# Recognition of CutA by an antibody Fv

A lone tryptophan sits on a strand at one side of a largely helical site on the divalent-cation tolerance protein CutA. This site is the target for a ranked series of antibody Fv variants. All structures and binding outcomes here are computed, and none has been measured.

Target sequence: MHSEQLLCVSTTLDSQVAARAIAKNLVEVGQAACVQVIGPIESVYRWQGKMEQAEEWLCIAKTDRAHFAALKDIILKHHPYDEPEVIATEIVAGSDGYLSWLGKQLT

Starting Fv: VH: QITLKESGPTLVKPTQTLTLTCTFSGFSLGIDVISLSWIRQPPGKALEWLALIYFSELTDNNPSLKSRLTVTKDTSKNQVVLTMTNMDPVDTATYYCARVRFMDTLHYWGQGTLVTVSS VL: DIQMTQSPSSLSTSVGDRVTITCRASQGISKYLAWYQQKPGKAPKLLIYEASKLESGVASRFSGSGSGTDFTFTISSLQPEDVATYFCQQMHGFPLTFGQGTKLEIK

Modelled complex:
Amino acid sequence: MHSEQLLCVSTTLDSQVAARAIAKNLVEVGQAACVQVIGPIESVYRWQGKMEQAEEWLCIAKTDRAHFAALKDIILKHHPYDEPEVIATEIVAGSDGYLSWLGKQLT
Amino acid sequence: QITLKESGPTLVKPTQTLTLTCTFSGFSLGIDVISLSWIRQPPGKALEWLALIYFSELTDNNPSLKSRLTVTKDTSKNQVVLTMTNMDPVDTATYYCARVRFMDTLHYWGQGTLVTVSS
Amino acid sequence: DIQMTQSPSSLSTSVGDRVTITCRASQGISKYLAWYQQKPGKAPKLLIYEASKLESGVASRFSGSGSGTDFTFTISSLQPEDVATYFCQQMHGFPLTFGQGTKLEIK
């Protein structure tokens, strides 16, 4: 049950409404065990040679490697940006009960 | 052809609970149409958003009315139900349901139903 | 809450005239703004989404522009059937909020 590499997948966007909709969709379809929506955050980046500063919302989805492709496709389908951030980091450890629960939510 | 129709009582007394049903056809809630919205418009005044209900049955409710609103759905009947407690004359309005599309745009609206709250 | 302020509150003009209505958000909403037409006794009809994108089946005389906090709605040549109340709506953050409306009449 815990043999799959567990992942935190993050994406950011400049609409609170879209962030909440993506989060609820990913959990409903079983591609994430939970999604945390954090915001507003301040983002600083360079775009087309120009420094930008923006208010965004960060989604952190808990999933595994087997579900990443499907989760990514759903995010990309509903994301308002042309080049959205969809990146994963490994969950290297956690409490046994939580990690077991996480795996059971994924379908 | 997409339709939405609001139904329920047109006259409610203060302190009573309002229950409105939105019956829709021509689409299903799912991956492509992930939510419906309730909106109201007091006579001669601006529109006020009340709630979104998602395919998952989760909701986002207007915080100013949060403790008074419950929104549920029955997918088998293509219905969404708004329940609003402790009605007051200021709640007199035309109540609409609307289909939400990408970016939470209110694409198709029902014709609305006027609810009057008075003694 | 993000307040949407429309200007003017009412407008009376002639068939064939160019009509301009503005909408200002109390904070940045990127391009997450829609414009609706509402005729007396009828439900609103979506005209413009994402600030500038014309909804399918909507006449090309309608247009929208802007981003951030300042948005403009234009009817290039007023037709008799355009008598209605027009309003904007932001979909950047919760709660979703609407402008108070602009009543458009023909002289």
């Amino acid at each position: 049950m815990h043999s799959e590499q567990l992942l935190c997948v993050s994406t950011t966007l400049d609409s609170q409404v879209a962030a909440r909709a993506i989060a609820k969709n990913l959990v409903e379809v079983g591609q994430a065990a939970c999604v945390q929506v954090i915001g507003p955050i301040e983002s600083v980046y360079r775009w087309q040679g120009k420094m930008e500063q923006a208010e965004e919302w960060l989604c952190i989805a808990k999933t595994d490697r087997a579900h990443f492709a499907a989760l990514k496709d759903i995010i990309l389908k509903h994301h308002p940006y042309d080049e959205p951030e969809v990146i994963a980091t490994e969950i290297v450890a956690g409490s046994d009960g939580y990690l077991s629960w996480l795996g059971k939510q994924l379908t | 052809q997409i339709t939405l129709k609001e139904s329920g009582p047109t006259l409610v007394k203060p302190t009573q609970t309002l229950t409105l049903t939105c019956t829709f056809s021509g689409f299903s809630l799912g991956i492509d149409v992930i939510s419906l919205s309730w909106i109201r418009q007091p006579p001669g005044k601006a529109l006020e958003w009340l709630a979104l209900i998602y395919f998952s049955e989760l909701t986002d409710n207007n915080p100013s009315l949060k403790s008074r609103l419950t929104v549920t759905k029955d997918t088998s009947k293509n219905q969404v139900v708004l329940t609003m407690t402790n009605m007051d004359p200021v709640d007199t309005a035309t109540y609409y349901c609307a289909r939400v599309r990408f970016m939470d745009t209110l694409h198709y609206w029902g014709q609305g139903t006027l609810v009057t709250v008075s003694s | 809450d993000i307040q949407m302020t429309q200007s003017p509150s009412s407008l009376s003009t002639s068939v064939g005239d160019r009509v301009t209505i503005t909408c200002r958000a109390s904070q940045g909403i990127s391009k997450y703004l829609a414009w609706y037409q509402q005729k007396p006794g009828k439900a609103p009809k979506l005209l413009i989404y994402e600030a500038s994108k014309l909804e399918s089946g909507v006449a090309s005389r309608f247009s929208g522009s802007g981003s951030g906090t300042d948005f403009t709605f234009t009817i290039s040549s007023l037709q008799p059937e355009d008598v209605a109340t027009y309003f904007c709506q932001q979909m950047h953050g919760f709660p979703l909020t609407f402008g108070q409306g602009t009543k458009l009449e023909i002289k």

Binder residues carry HC (heavy chain) or LC (light chain), and unprefixed residues belong to CutA. Numbering runs sequentially along each chain and follows no antibody scheme. Each step is made on, and compared with, the baseline, meaning the best design so far.

## The strands and the helical rim

In step 1, LC H92R appears beneficial to predicted binding. The CDR-L3 histidine lies against W57 and hydrogen-bonds to the main chain of D14, Q16 and V17. Arginine keeps these contacts, adds packing against D14 and S15, and reaches E55, forming a salt bridge and a hydrogen bond to its backbone. Its length and charge probably suit this acidic corner. The variant becomes the baseline, with HC I31 now also meeting V29.

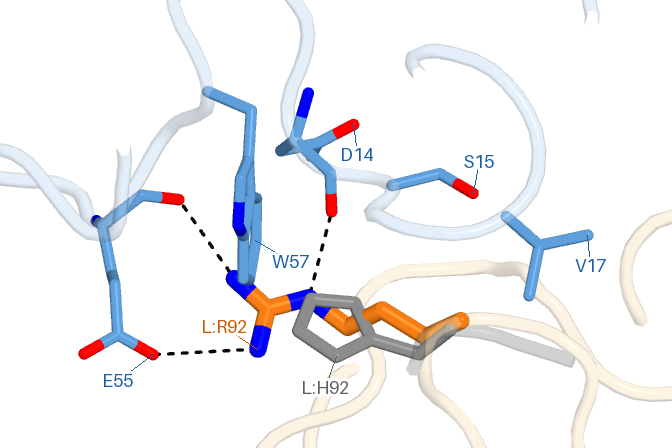
LC H92R near D14, S15, V17, E55 and W57, with the old side chain gray, the new one orange and target residues blue. Throughout, dashed lines are the polar contacts of just the one model drawn; the description keeps to bonds found in a majority of the models.

Predicted affinity after step 2, HC I31T, is essentially unchanged. The CDR-H1 isoleucine rests on V29, whereas threonine finds no lasting partner, suggesting that this hydrophobic contact contributes little. The baseline stands.

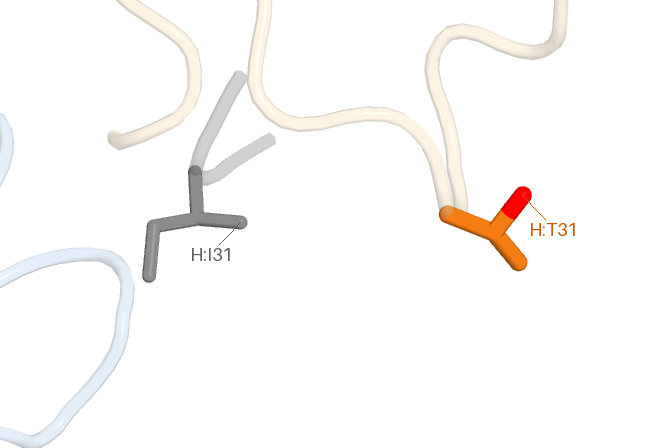
HC I31T, with the old binder laid onto the new pose and no target residue close enough to draw.

Step 3, HC F55L, is classed as affinity-neutral in the prediction. Leucine lies against E28 as phenylalanine does, so this CDR-H2 contact seems not to need a ring. HC I31 loses its contact with V29, and the substitution is not retained.

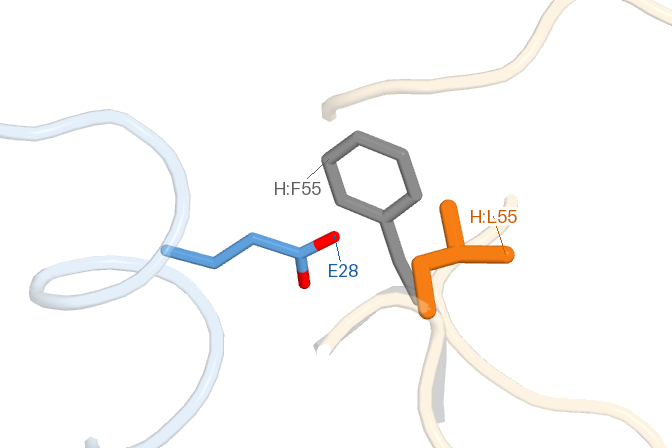
HC F55L beside E28.

## The light chain along D14 to R20

With LC F94W introduced in step 4, predicted affinity falls. Both rings cover Q16, V17 and R20, but tryptophan loses the hydrogen bond from its own backbone to Q16. Farther away, the salt bridge from HC D32 to K77 disappears, as does the packing of HC L58 against K24 and HC M103 against H78. The larger ring may shift how the whole Fv sits. Phenylalanine stays.

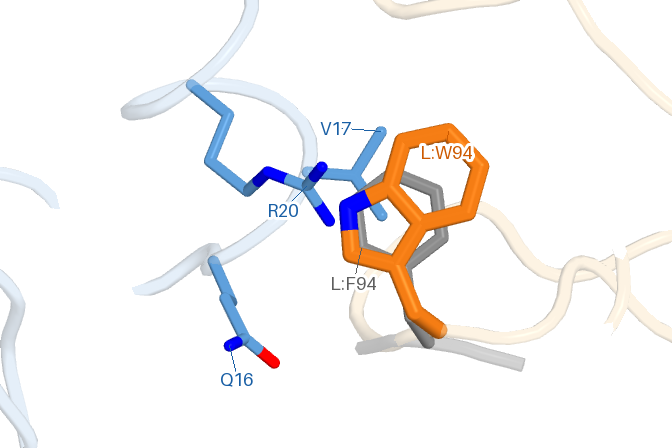
LC F94W beside Q16, V17 and R20.

In step 5, LC Y32R appears inconsequential for predicted binding. The CDR-L1 tyrosine hydrogen-bonds to D14 and lies across D14, S15 and P80. Arginine forms a salt bridge with D14 but leaves P80, while LC R92 loses its hold on S15 and the E55 backbone. The gains and losses plausibly cancel, and the baseline stands.

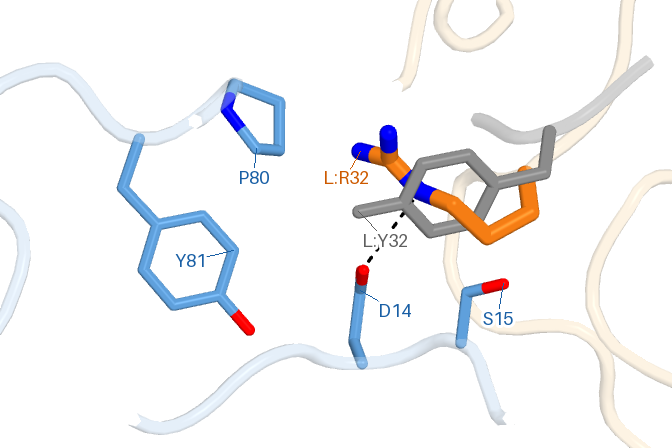
LC Y32R among D14, S15, P80 and Y81.

Computed affinity after step 6, HC F102Q/LC Y32N, is about the same. In CDR-H3, glutamine only grazes K77 and H78, where phenylalanine rests against H78. The light-chain asparagine gives up tyrosine's packing but hydrogen-bonds to both the side chain and backbone of D14. Polar contacts may offset the lost rings, although the two effects cannot be separated. Neither substitution is kept.

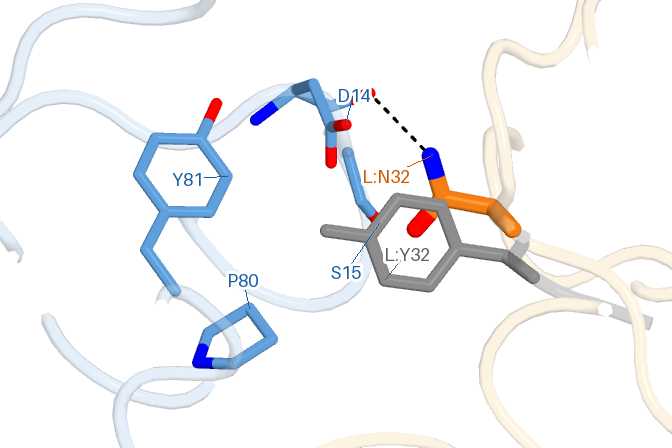
LC Y32N among D14, S15, P80 and Y81.

Step 7, HC F55G/LC S30N, is predicted to be affinity-enhancing. Asparagine preserves serine's hydrogen bond to D14 and adds one to that residue's backbone. Glycine nearly abandons the contact with E28, while HC V33 settles against N25 and H78 and HC I31 leaves V29. Either the added bond or a reseated heavy chain could account for the gain. Both substitutions enter the baseline.

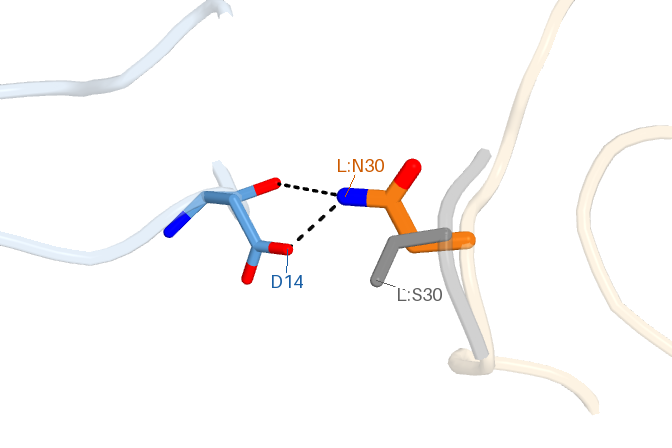
LC S30N beside D14.

When step 8 introduces LC F94W into this baseline, modelled affinity falls sharply. Tryptophan again covers Q16, V17 and R20 without the backbone bond to Q16. HC V33 loses N25 and H78, and LC N30 loses the D14 backbone. New contacts from HC I34 to N25 and HC D104 to V17 apparently do not compensate, and the variant is set aside.

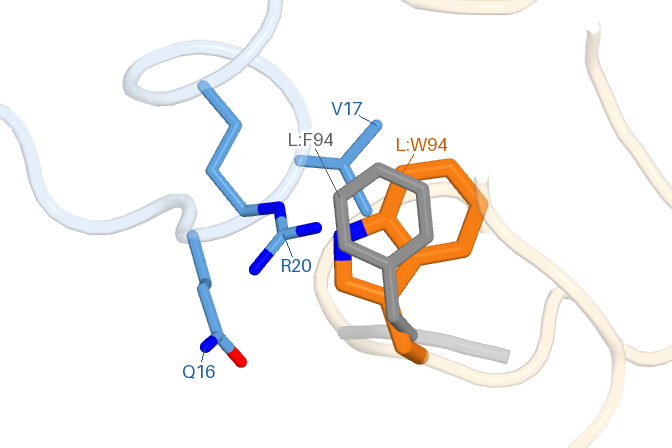
LC F94W with Q16, V17 and R20.

## The helical face, from H78 to Q16

In step 9, HC D32I/F102R appears strongly detrimental to predicted binding. In the baseline, the aspartate's backbone hydrogen-bonds to H78 and the phenylalanine leans on the same histidine. The variant cannot be placed reliably, so its contacts are unknown. Removing an acid and adding a cation near K77 may be electrostatically unfavorable, but neither substitution can be blamed alone. Both are dropped.

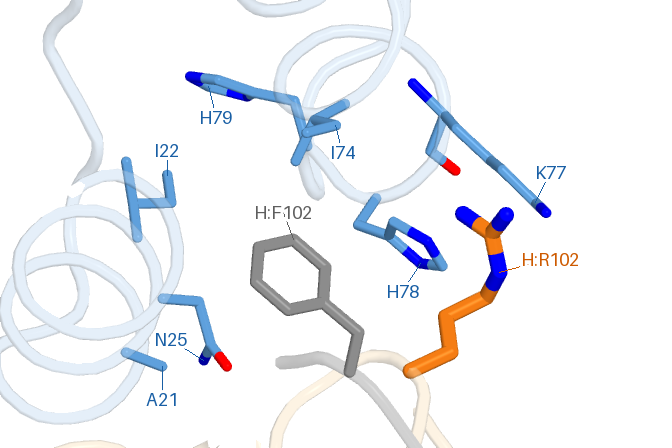
HC F102R, laid onto the earlier design's pose, near A21, I22, N25, I74, K77, H78 and H79.

Predicted affinity after step 10, LC F94Y, is greatly reduced. Tyrosine still meets V17 and R20 but loses both the packing and the backbone bond at Q16. HC V33 also parts from H78, and LC N30 from the D14 backbone. Taken with tryptophan, this suggests a niche that resists rings larger or more polar than phenylalanine, which is retained.

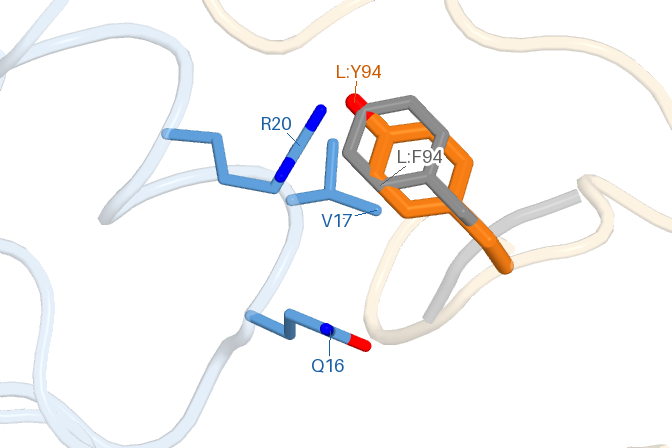
LC F94Y beside Q16, V17 and R20.

## CDR-H2 along R20, K24 and E28

Step 11, HC Y54L/S56F, is computed to be affinity-reducing. Leucine keeps tyrosine's contact with K24 but no longer reaches A21. Phenylalanine retains the backbone bond to E28 while replacing serine's side-chain hydrogen bond with packing, usually a poor exchange beside a carboxylate. Either loss could matter, and the pair is not carried forward.

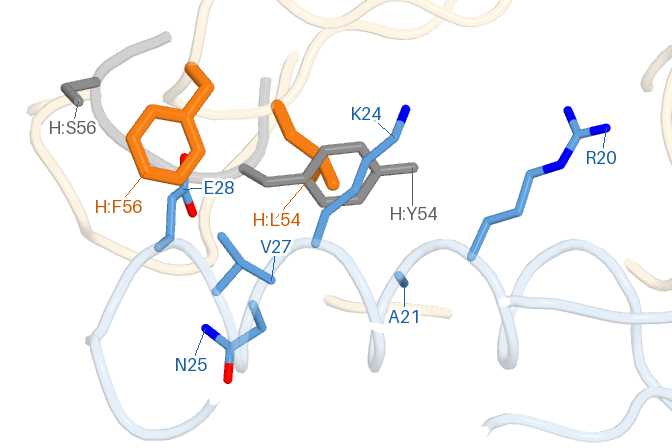
HC Y54L/S56F along R20, A21, K24, N25, V27 and E28.

With HC Y54F introduced in step 12, expected affinity holds steady. Phenylalanine spans A21 and K24 just as tyrosine does, which implies that the ring supplies the contact and the hydroxyl is dispensable. The baseline keeps tyrosine.

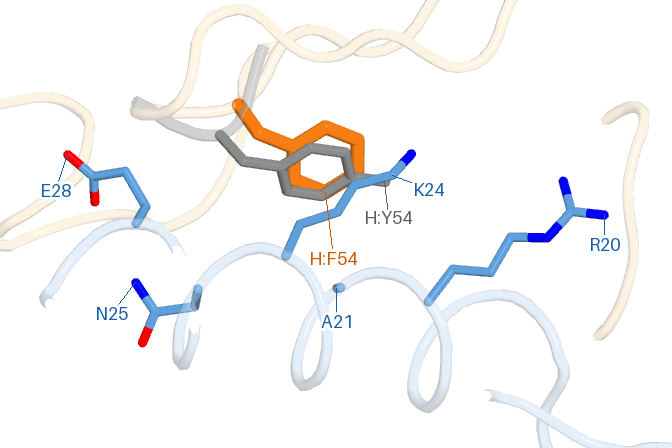
HC Y54F near R20, A21, K24, N25 and E28.

In step 13, HC D60I appears highly detrimental to modelled binding. Aspartate forms salt bridges with R20 and K24, which lie a helical turn apart. The isoleucine variant yields no trustworthy arrangement of the complex, but a hydrocarbon cannot replace that charge pairing, which is the likely cause. Aspartate stays.

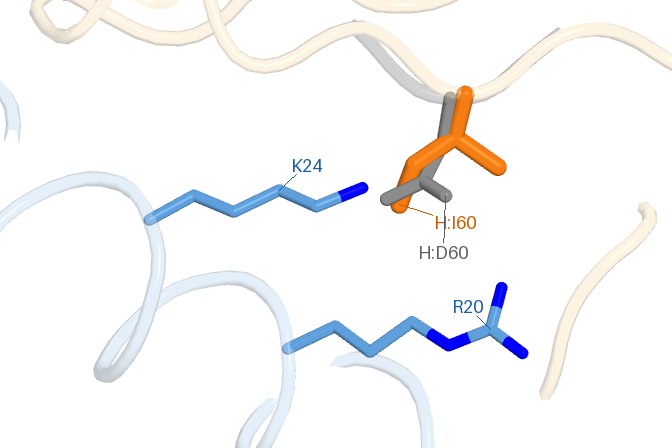
HC D60I, laid onto the earlier design's pose, beside R20 and K24.

## Packing around H78 and W57

Predicted affinity after step 14, HC V33L/H107D, is improved. Valine touches N25 and H78, and the longer leucine also reaches I22, where the two helices run together. Neither histidine nor aspartate at HC 107 makes a persistent target contact. Fuller packing is the visible change, but an indirect effect of the new charge cannot be excluded. Both substitutions join the baseline.

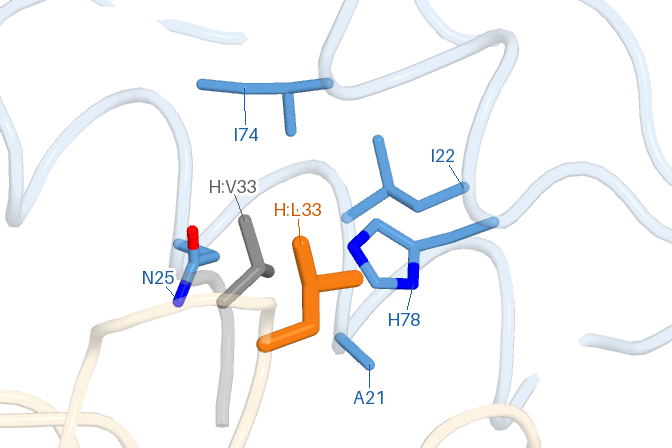
HC V33L among A21, I22, N25, I74 and H78.

Step 15, LC G93I, rates as affinity-enhancing in the prediction. Glycine only brushes Q16 and V17, whereas isoleucine lies against Q16 and the W57 ring. HC L33 also gains A21. The added packing seems to outweigh the hydrogen bonds lost from LC N30 to the D14 backbone and from the LC M91 backbone to S15. This variant becomes the baseline.

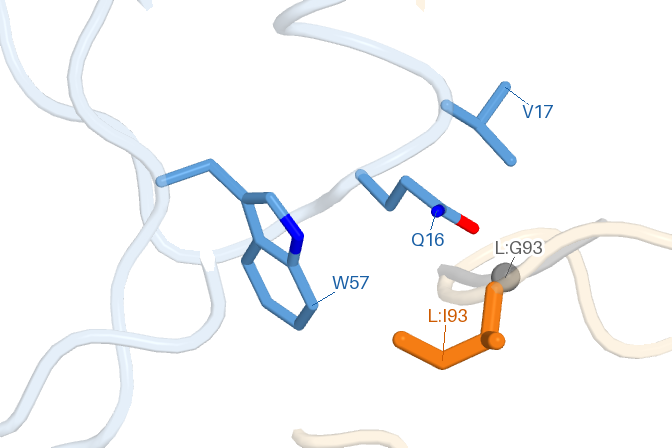
LC G93I beside Q16, V17 and W57.

With HC L33T introduced in step 16, computed affinity stays level. Threonine loses I22 but keeps A21, N25 and H78, and it adds a hydrogen bond to the histidine that may make up for its smaller size. CDR-H2 meanwhile sheds some hydrogen bonding to E28 and its contact with V27. Leucine remains in the baseline.

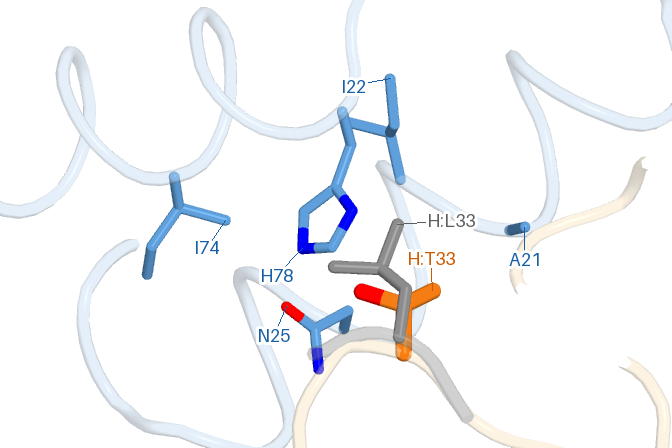
HC L33T among A21, I22, N25, I74 and H78.

In step 17, HC D104G/LC I93S appears to make little difference to predicted binding. The aspartate has no stable target partner, and glycine merely skims V17. Serine makes only glancing contact with Q16, V17 and W57. Given step 15, losing isoleucine might be expected to cost something, and the contacts do not explain why the pair breaks even. Neither substitution is adopted.

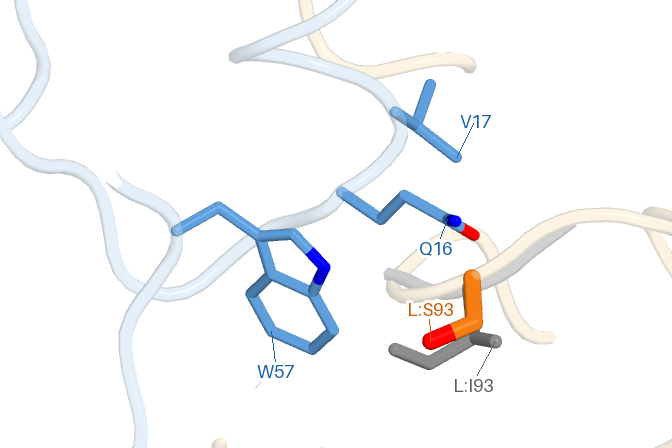
LC I93S beside Q16, V17 and W57.

## The charges at K24 and D14

Modelled affinity after step 18, HC T59D/LC Y32K, is effectively unchanged. Aspartate loses threonine's backbone bond to K24 and scarcely meets that residue, while CDR-H2 loses some contacts at V27 and E28. Lysine replaces tyrosine's hydrogen bond to D14 with a salt bridge and stays against S15. D14 thus seems to accept various polar partners, with no evident reward for charge. The baseline stands.

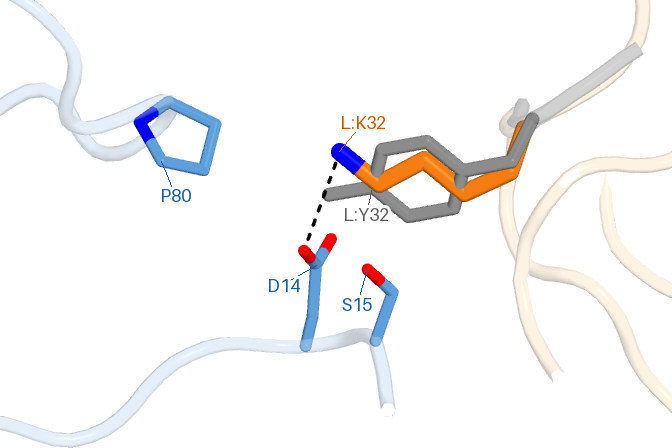
LC Y32K near D14, S15 and P80.

## The assembled interface

The best design is the one from step 15, carrying HC V33L/F55G/H107D and LC S30N/H92R/G93I. Its predicted binding is far better than that of the start, and its interface is modelled with confidence.

Final Fv: VH: QITLKESGPTLVKPTQTLTLTCTFSGFSLGIDLISLSWIRQPPGKALEWLALIYGSELTDNNPSLKSRLTVTKDTSKNQVVLTMTNMDPVDTATYYCARVRFMDTLDYWGQGTLVTVSS VL: DIQMTQSPSSLSTSVGDRVTITCRASQGINKYLAWYQQKPGKAPKLLIYEASKLESGVASRFSGSGSGTDFTFTISSLQPEDVATYFCQQMRIFPLTFGQGTKLEIK

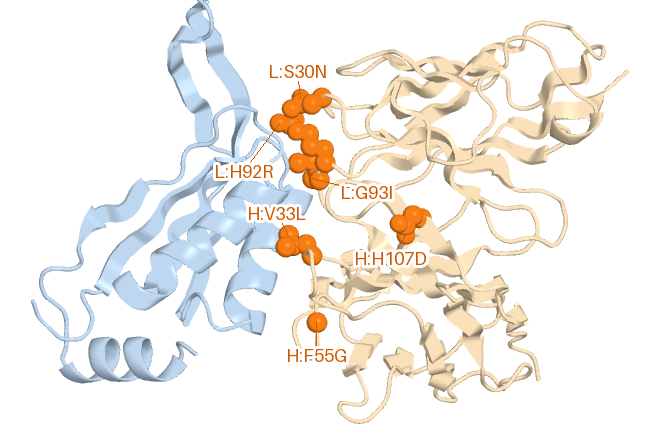
The whole final complex, with CutA pale blue, the Fv pale orange and side chains that differ from the start as orange spheres.

## What CutA asks of a binder

On the light chain, the predictions favor arginine at LC 92, reaching toward E55 and W57, and phenylalanine at LC 94, against V17 and R20 with its backbone bonded to Q16. Isoleucine is preferred to glycine at LC 93, although serine is tolerated alongside HC D104G. LC 30 and LC 32 suit polar groups that can bond to D14.

On the heavy chain, they favor an acid at HC 60 for R20 and K24, an aromatic ring at HC 54 across A21 and K24, and leucine or threonine at HC 33 against N25 and H78. CDR-H2 holds E28 largely through hydrogen bonds and appears to need no bulk at HC 55.

The predictions argue against tryptophan or tyrosine at LC 94 and a hydrophobic replacement for HC D60. They also disfavor HC D32I/F102R and HC Y54L/S56F, each judged only as a pair.